The target is a GNAT family acetyltransferase from Bacteroidales.

Target sequence: MYPIKLQKTGMLTIQKVTVADCELINKMAGEVFPATYKEILSPEQLDYMMDWMYAPENIRKQMEEEGHVYFIAYKEGKPCGYVSVQQQEKDIFHLQKIYVLPHFQGSHCGSFLFKEAIKYIKEIHPEPCLMELNVNRNNKALQFYQHMGMRKLREGDFPIGNGYYMNDYIMGLDI

Starting binder sequence: DREFERILERLYRRHGGNANLVYYYFIQEHSRALDRARRRSRRDYYRLLDYLFDAFMRFMERRGMSKRQYIRPLFN

In silico complex, binder last:
Amino acid sequence: MYPIKLQKTGMLTIQKVTVADCELINKMAGEVFPATYKEILSPEQLDYMMDWMYAPENIRKQMEEEGHVYFIAYKEGKPCGYVSVQQQEKDIFHLQKIYVLPHFQGSHCGSFLFKEAIKYIKEIHPEPCLMELNVNRNNKALQFYQHMGMRKLREGDFPIGNGYYMNDYIMGLDI
Amino acid sequence: DREFERILERLYRRHGGNANLVYYYFIQEHSRALDRARRRSRRDYYRLLDYLFDAFMRFMERRGMSKRQYIRPLFN
Repeated sequence: MYPIKLQKTGMLTIQKVTVADCELINKMAGEVFPATYKEILSPEQLDYMMDWMYAPENIRKQMEEEGHVYFIAYKEGKPCGYVSVQQQEKDIFHLQKIYVLPHFQGSHCGSFLFKEAIKYIKEIHPEPCLMELNVNRNNKALQFYQHMGMRKLREGDFPIGNGYYMNDYIMGLDI
Repeated sequence: DREFERILERLYRRHGGNANLVYYYFIQEHSRALDRARRRSRRDYYRLLDYLFDAFMRFMERRGMSKRQYIRPLFN
């Protein structure tokens, strides 16, 4: 009997997160999120968003109360990135987070996380559905999402509380 | 404003209470006014957008939604 089917794709593995991992997610986010947005967002907005999205207690609420499912990818036993998904409608899932730690950027970790998110969605929702995500218009990751087959559905300036906005494209992929 | 309330009620019914879609289309209803404000300044644009968001927020809160329920695009 095989207890686990592991793919050695550059020694990448993935694990579903539990609430015991909220501090690890917070630590990883501290490395990637400010660096990603420091030239797009003010320091004050970054601090607000780091707390709102990534304070360990807020990650816990996302998972326990708001239906977010997180995964952490590991390369050769080291955490290298994370992804989270949330079902928003019967046939719509939102890819809420997808980030690769700076040391592992330019590897296959990003596409691995993206494909594992789709694999998970298909496992819990075999029927056709739409996977959406928000990406800031000035975030260079837009090209990555287009390469993965996503298309722009709409765009807008979306409130995130405290008078702050994100200037986003909404990208979609039929899966 | 009674006009905002009427628009929001229509959109809420149309989109099954999906806060993201209600907000998106509410803003689209005011795209011309937002365009005029943007041509004047970025500050005028966001002042109007804040005003529209406040109307949306009050509408959703009167229906019992919390901030975390209607600010759902926040998490990307």

Every structure and effect described here comes from computation rather than measurement.

## Mutant 1: L21->Q and P73->N

Binder L21, in helix 2, only grazes target R154, and P73, in helix 4, has no consistent contact. With both replacements engineered in, the target is predicted to find the binder a tighter partner, and this mutant becomes the running best.

Q21 hydrogen bonds to target Q88, and N73 to target E66, H68 and Q86. The binder also shifts, and its N18 loses target E89. Polar side chains probably suit this polar surface, though neither replacement can be credited alone.

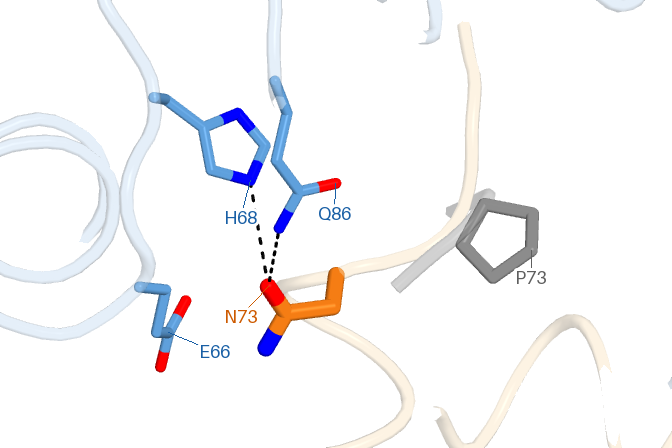
P73->N near target E66, H68 and Q86, with the old binder overlaid on the new pose, the old side chain gray, the new one orange and target residues blue. Dashes in these pictures mark polar contacts in a single prediction; the discussion ignores those that don't recur across predictions.

## Mutant 2: Y23->I and Y24->L

In helix 2, binder Y23 hydrogen bonds to the backbone of target D157 and lies against F158 and P159, while Y24 rests on target R154. The variant is expected to lose much of its affinity, so both tyrosines stay.

No reliable bound arrangement emerges. Aliphatic side chains offer neither a flat ring nor a hydrogen bond donor, and the loss at either position could be responsible.

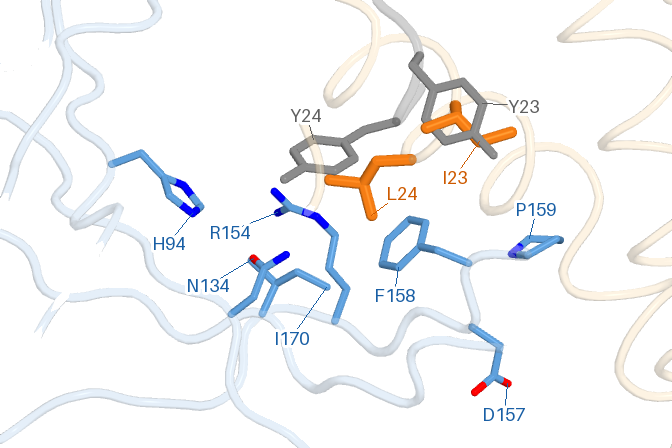
Y23->I and Y24->L, with target R154, D157, F158 and P159 among the residues drawn.

## Mutant 3: D50->G

Binder D50, in helix 3, touches target Y165 and hydrogen bonds to it. Compared with the running best, glycine here produces looser predicted binding and is dropped.

G50 merely brushes target P159, and neighboring binder L49 also loses Y165. The missing hydrogen bond is a likely cause, and glycine may loosen the helix too.

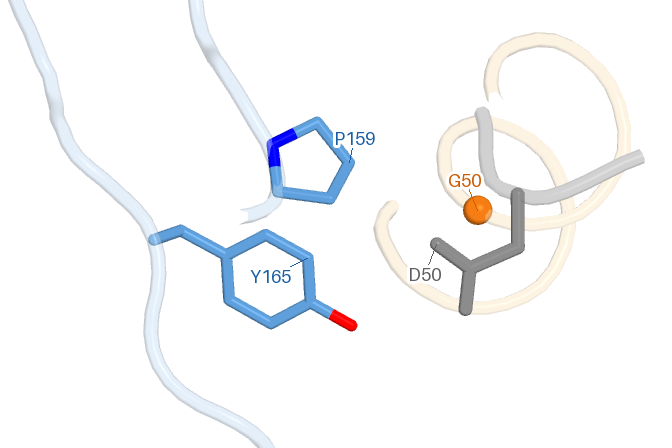
D50->G with target P159 and Y165.

## Mutant 4: Y24->H

Binder Y24 leans on target R154. In the histidine variant, modelled recognition of the target is better, and it becomes the running best.

H24 keeps the R154 contact, while binder N18 regains target E89 and binder N20 hydrogen bonds to target Q88. The smaller ring may let this end of helix 2 settle closer.

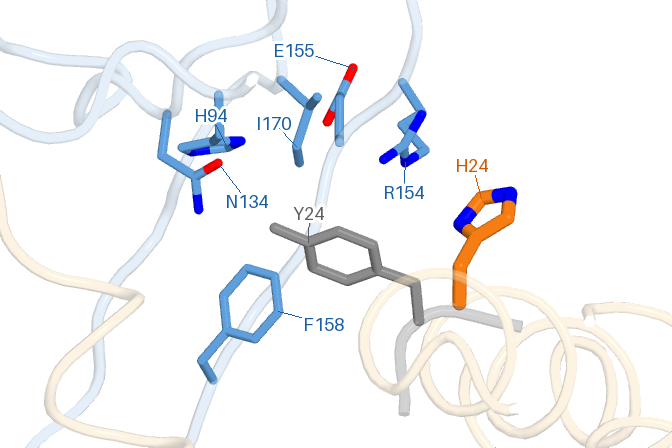
Y24->H among target residues including R154, E155 and F158.

## Mutant 5: Y70->R and L74->S

In helix 4, binder Y70 skims target F158 and L74 sits against it. With both replacements installed, the design is predicted to prove a far inferior binder, and neither is kept.

The complex has no dependable structure. Serine would remove hydrophobic cover from F158, a plausible cause, but the new arginine may contribute.

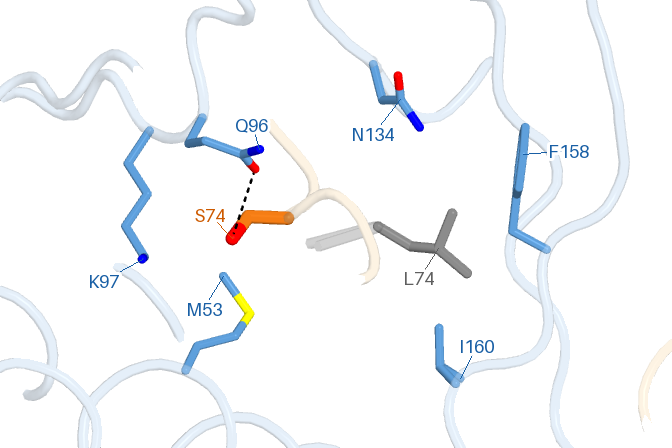
L74->S with target residues including Q96, F158 and I160.

## Mutant 6: R38->A

Binder R38, in helix 2, forms a salt bridge with target D157. If alanine is engineered in, the target is expected to find the binder an essentially unchanged partner. The running best keeps R38.

A38 makes no lasting contact. The salt bridge seems dispensable, perhaps because binder Y23 and Y45 also engage D157.

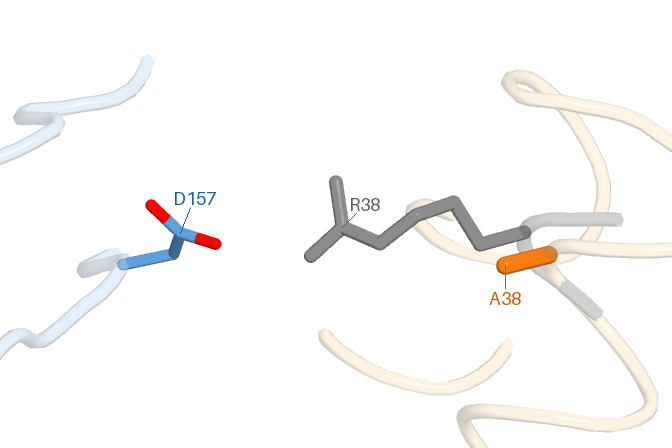
R38->A with target D157.

## Mutant 7: Y46->M and F75->Y

Binder Y46, in helix 3, lies on target Y165 and hydrogen bonds to N167. F75, in the binder's tail, nestles among target F33, Y37, M49, M53, I160 and M166, its backbone bonded to K97. The variant is predicted to lose a great deal of affinity and is set aside.

No credible binding mode is found. Methionine cannot replace the Y46 hydroxyl, and Y75 would bring a hydroxyl into largely hydrophobic surroundings; either could hurt.

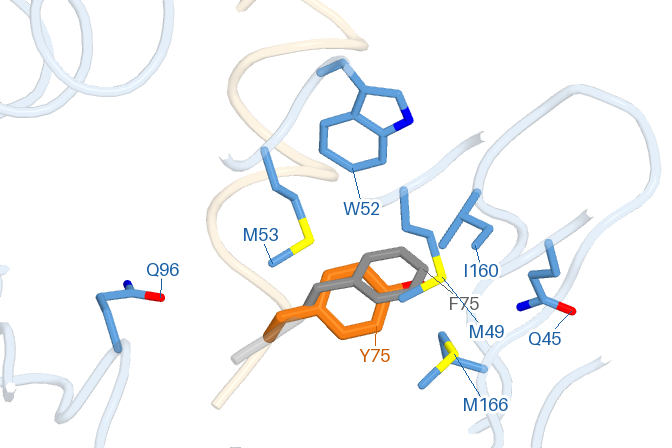
F75->Y with target residues including M49, M53, I160 and M166.

## Mutant 8: N20->F and D50->L

Binder N20, in helix 2, hydrogen bonds to target Q88, as D50 does to target Y165. Against the running best, the pair produces much looser computed binding and is discarded.

The binder's placement becomes uncertain. Both new side chains are hydrophobic and cannot supply those bonds, which probably explains the decline.

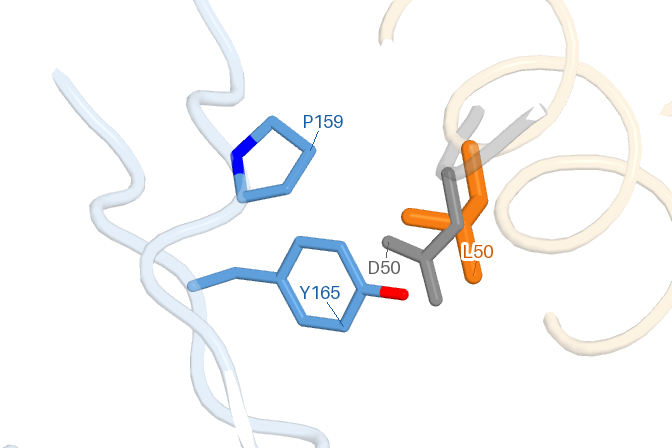
D50->L with target P159 and Y165.

## Mutant 9: N20->S

Here only binder N20, the partner of target Q88, changes. Predicted recognition of the target is poorer, so asparagine remains.

S20 scarcely reaches Q88, suggesting that length matters as well as polarity. Binder F75 also slips off target Y37, M49 and M53, so the effect may not be purely local.

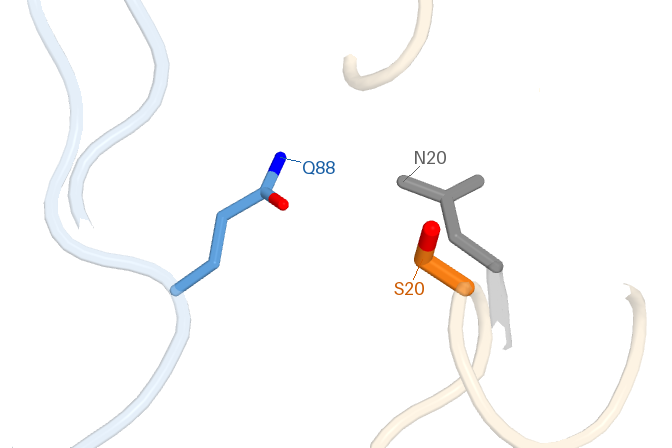
N20->S with target Q88.

## Mutant 10: I71->L and N73->S

In helix 4, binder I71 contacts target W52 and I160, while N73 now only brushes target E66, H68, Q86 and Q96. With both replacements installed, the design is expected to prove a far superior binder, and it becomes the running best.

L71 keeps the same partners, and the S73 backbone hydrogen bonds to target Q88 and Q96. Binder R72 bonds to the backbone of target W52, the L74 backbone to target H94, and the N76 backbone to that of target Q96. The gain probably comes from reseating the binder's whole C-terminal end, though the share of each replacement is unknown.

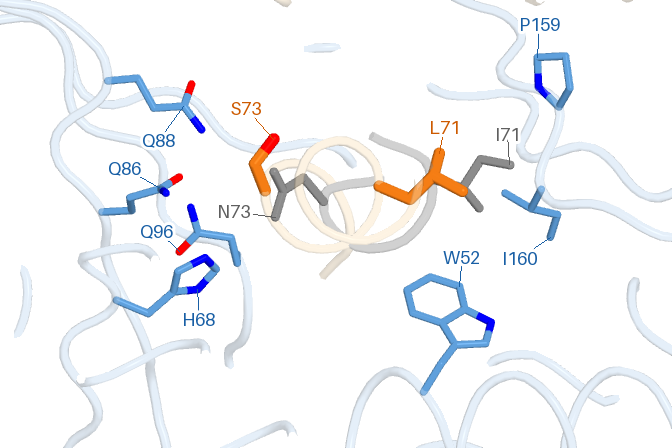
I71->L and N73->S with target residues including W52, Q88, Q96 and I160.

## Mutant 11: L49->M and F75->W

Binder L49, in helix 3, covers target D157, P159 and Y165, and F75 now rests on target F158, I160 and M166. With these replacements, the target is predicted to find the binder a much looser partner, and both are rejected.

M49 retains only D157. W75 trades F158 and I160 for target W52, and the binder's L74 backbone loses target H94. The larger ring may displace the tail, but poorer packing at position 49 could matter as much.

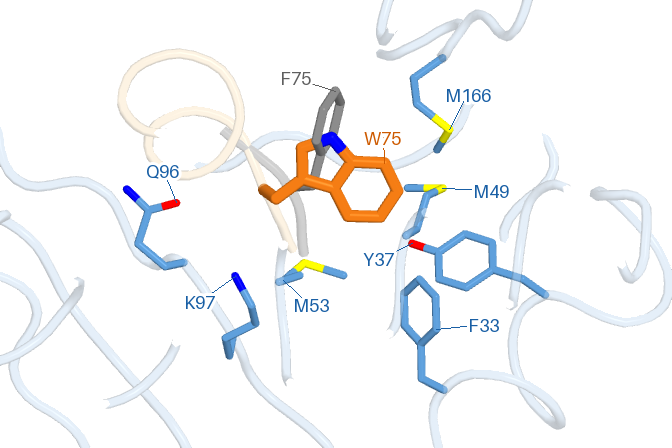
F75->W with target residues including M53, K97 and M166.

## Mutant 12: H24->Y and S73->R

Binder H24 touches target R154, and S73 bonds through its backbone to target Q88 and Q96. The variant is expected to keep roughly the affinity of the running best, which stays in place.

Y24 still meets R154. R73 preserves the backbone bonds, adds one to target H94 and lies along Q88. Position 73 apparently has room for a long side chain, although a gain there could be masking a cost from tyrosine.

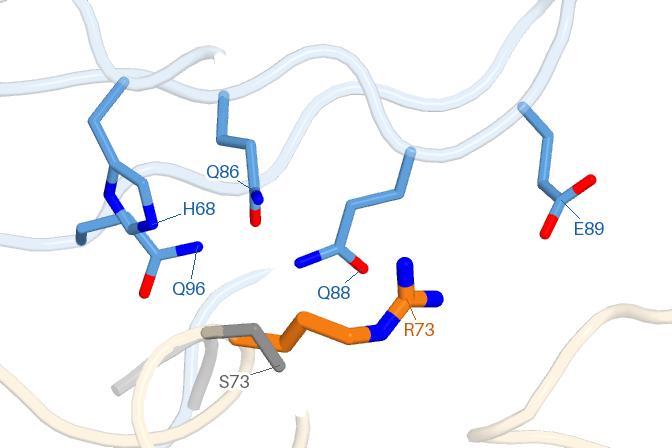
S73->R with target H68, Q86, Q88, E89 and Q96.

## Mutant 13: S73->D

Binder S73, with its backbone bonds to target Q88 and Q96, is replaced alone. Compared with the running best, aspartate produces far looser predicted binding and is not retained.

D73 hydrogen bonds to target H68 but sits close to the likewise negative E66. The backbone bonds from binder L74 to target H94 and binder N76 to target Q96 disappear. Repulsion probably unseats the tail, consistent with asparagine, serine and arginine all being accommodated here.

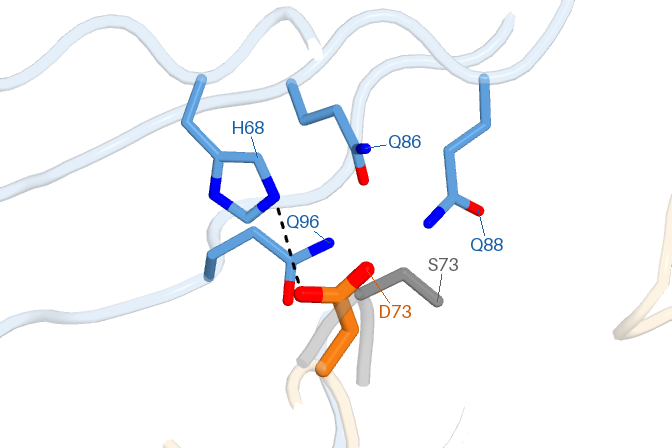
S73->D with target H68, Q86, Q88 and Q96.

## Mutant 14: Y23->R and F75->Y

Binder Y23 bonds to the target D157 backbone and touches F158, while F75 contacts target F158, I160 and M166. Modelled recognition of the target is much poorer in this variant, and the running best stands.

R23 keeps both contacts. Y75 exchanges F158 for target W52 and forms backbone bonds to target Q96 and K97. These contacts do not explain so large a drop. F75->Y also appears in mutant 7, which casts suspicion on it without isolating it.

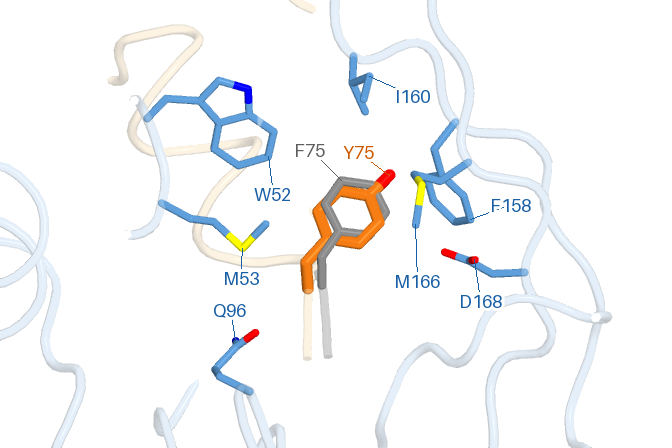
F75->Y with target residues including W52, F158, I160 and M166.

## Mutant 15: L49->V

Binder L49 spans target D157, P159 and Y165. With valine installed, the design is predicted to prove an inferior binder, so leucine stays.

V49 reaches only P159 and is probably too short for this patch. Since the longer methionine also lost contacts, leucine's shape seems to matter along with its reach.

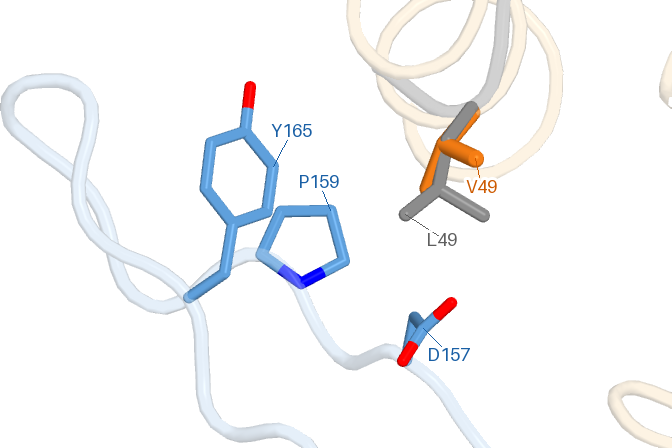
L49->V with target D157, P159 and Y165.

## Mutant 16: Q69->R and Y70->F

In helix 4, binder Q69 rests against target E66, and Y70 lightly touches target F158. The target is expected to find this mutant a practically unchanged partner, and it is not carried forward.

R69 lies against E66 without forming a salt bridge, and F70 has no persistent contact. Both positions appear peripheral.

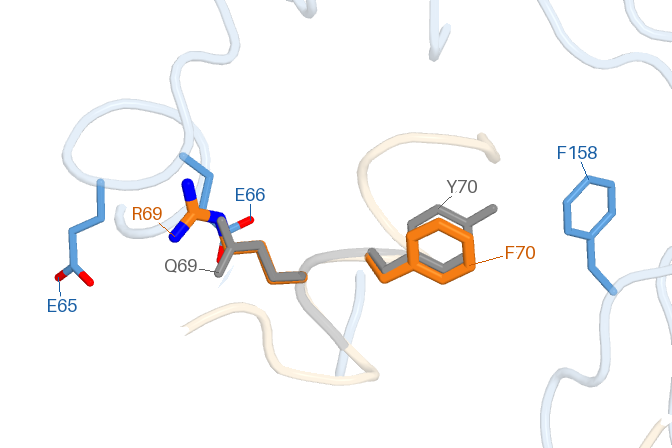
Q69->R and Y70->F with target E65, E66 and F158.

## Mutant 17: H24->W and Y46->M

Binder H24 contacts target R154, while Y46 lies on target Y165 and bonds to N167. The variant is predicted to lose considerable affinity and is dropped.

W24 keeps R154 and bonds to the target E155 backbone, but binder N20 switches from target Q88 to E132. M46 keeps Y165 and loses N167. That lost bond, a nudge from the bulky tryptophan, or both may be responsible.

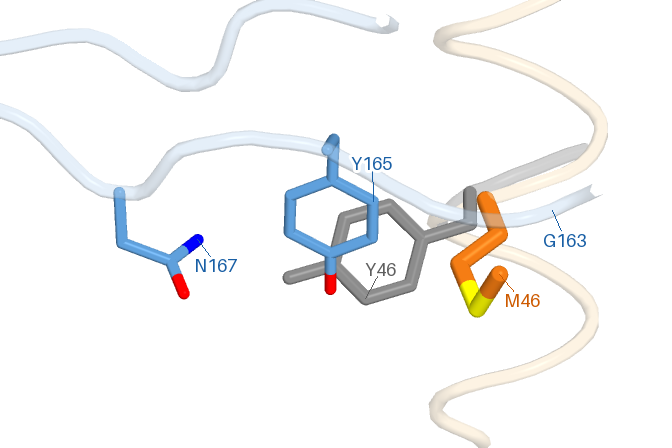
Y46->M with target G163, Y165 and N167.

## What this target wants

The best design overall is mutant 10, predicted to bind far better than the start. It carries L21->Q, Y24->H, I71->L and P73->S.

Final binder sequence: DREFERILERLYRRHGGNANQVYHYFIQEHSRALDRARRRSRRDYYRLLDYLFDAFMRFMERRGMSKRQYLRSLFN

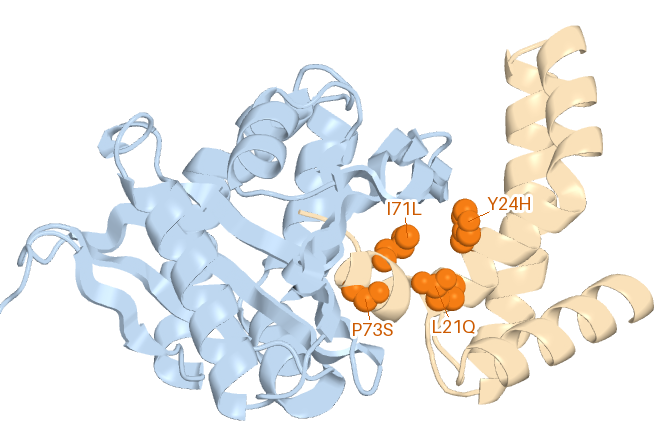
The final complex, with the target pale blue, the binder pale orange and side chains that differ from the start as orange spheres.

Along target D157 to N167, the predictions favor hydrophobic packing edged with hydrogen bonds. Binder L49 spans D157, P159 and Y165, and D50 bonds to Y165; shortening either weakens predicted binding. Binder Y23 and Y46 offer both rings and hydroxyls and look worth keeping, although they were changed only in pairs. In helix 2, the predictions favor asparagine at binder position 20 to reach target Q88, and a modest ring such as histidine at 24 against target R154.

At the binder's C-terminal end, they favor L71, L74 and F75 against target W52, F158, I160 and M166, with a tail backbone free to bond to target Q88, H94 and Q96. Serine suits binder position 73, and arginine appears tolerated. Binder positions 38, 69 and 70 seem to offer some freedom.

The predictions argue against negative charge at binder position 73, near target E66, and against stripping the polar contacts at 20 and 50. Less firmly, since these replacements always had a partner, they discourage methionine at 46, serine at 74 and any ring larger or more polar than phenylalanine at 75.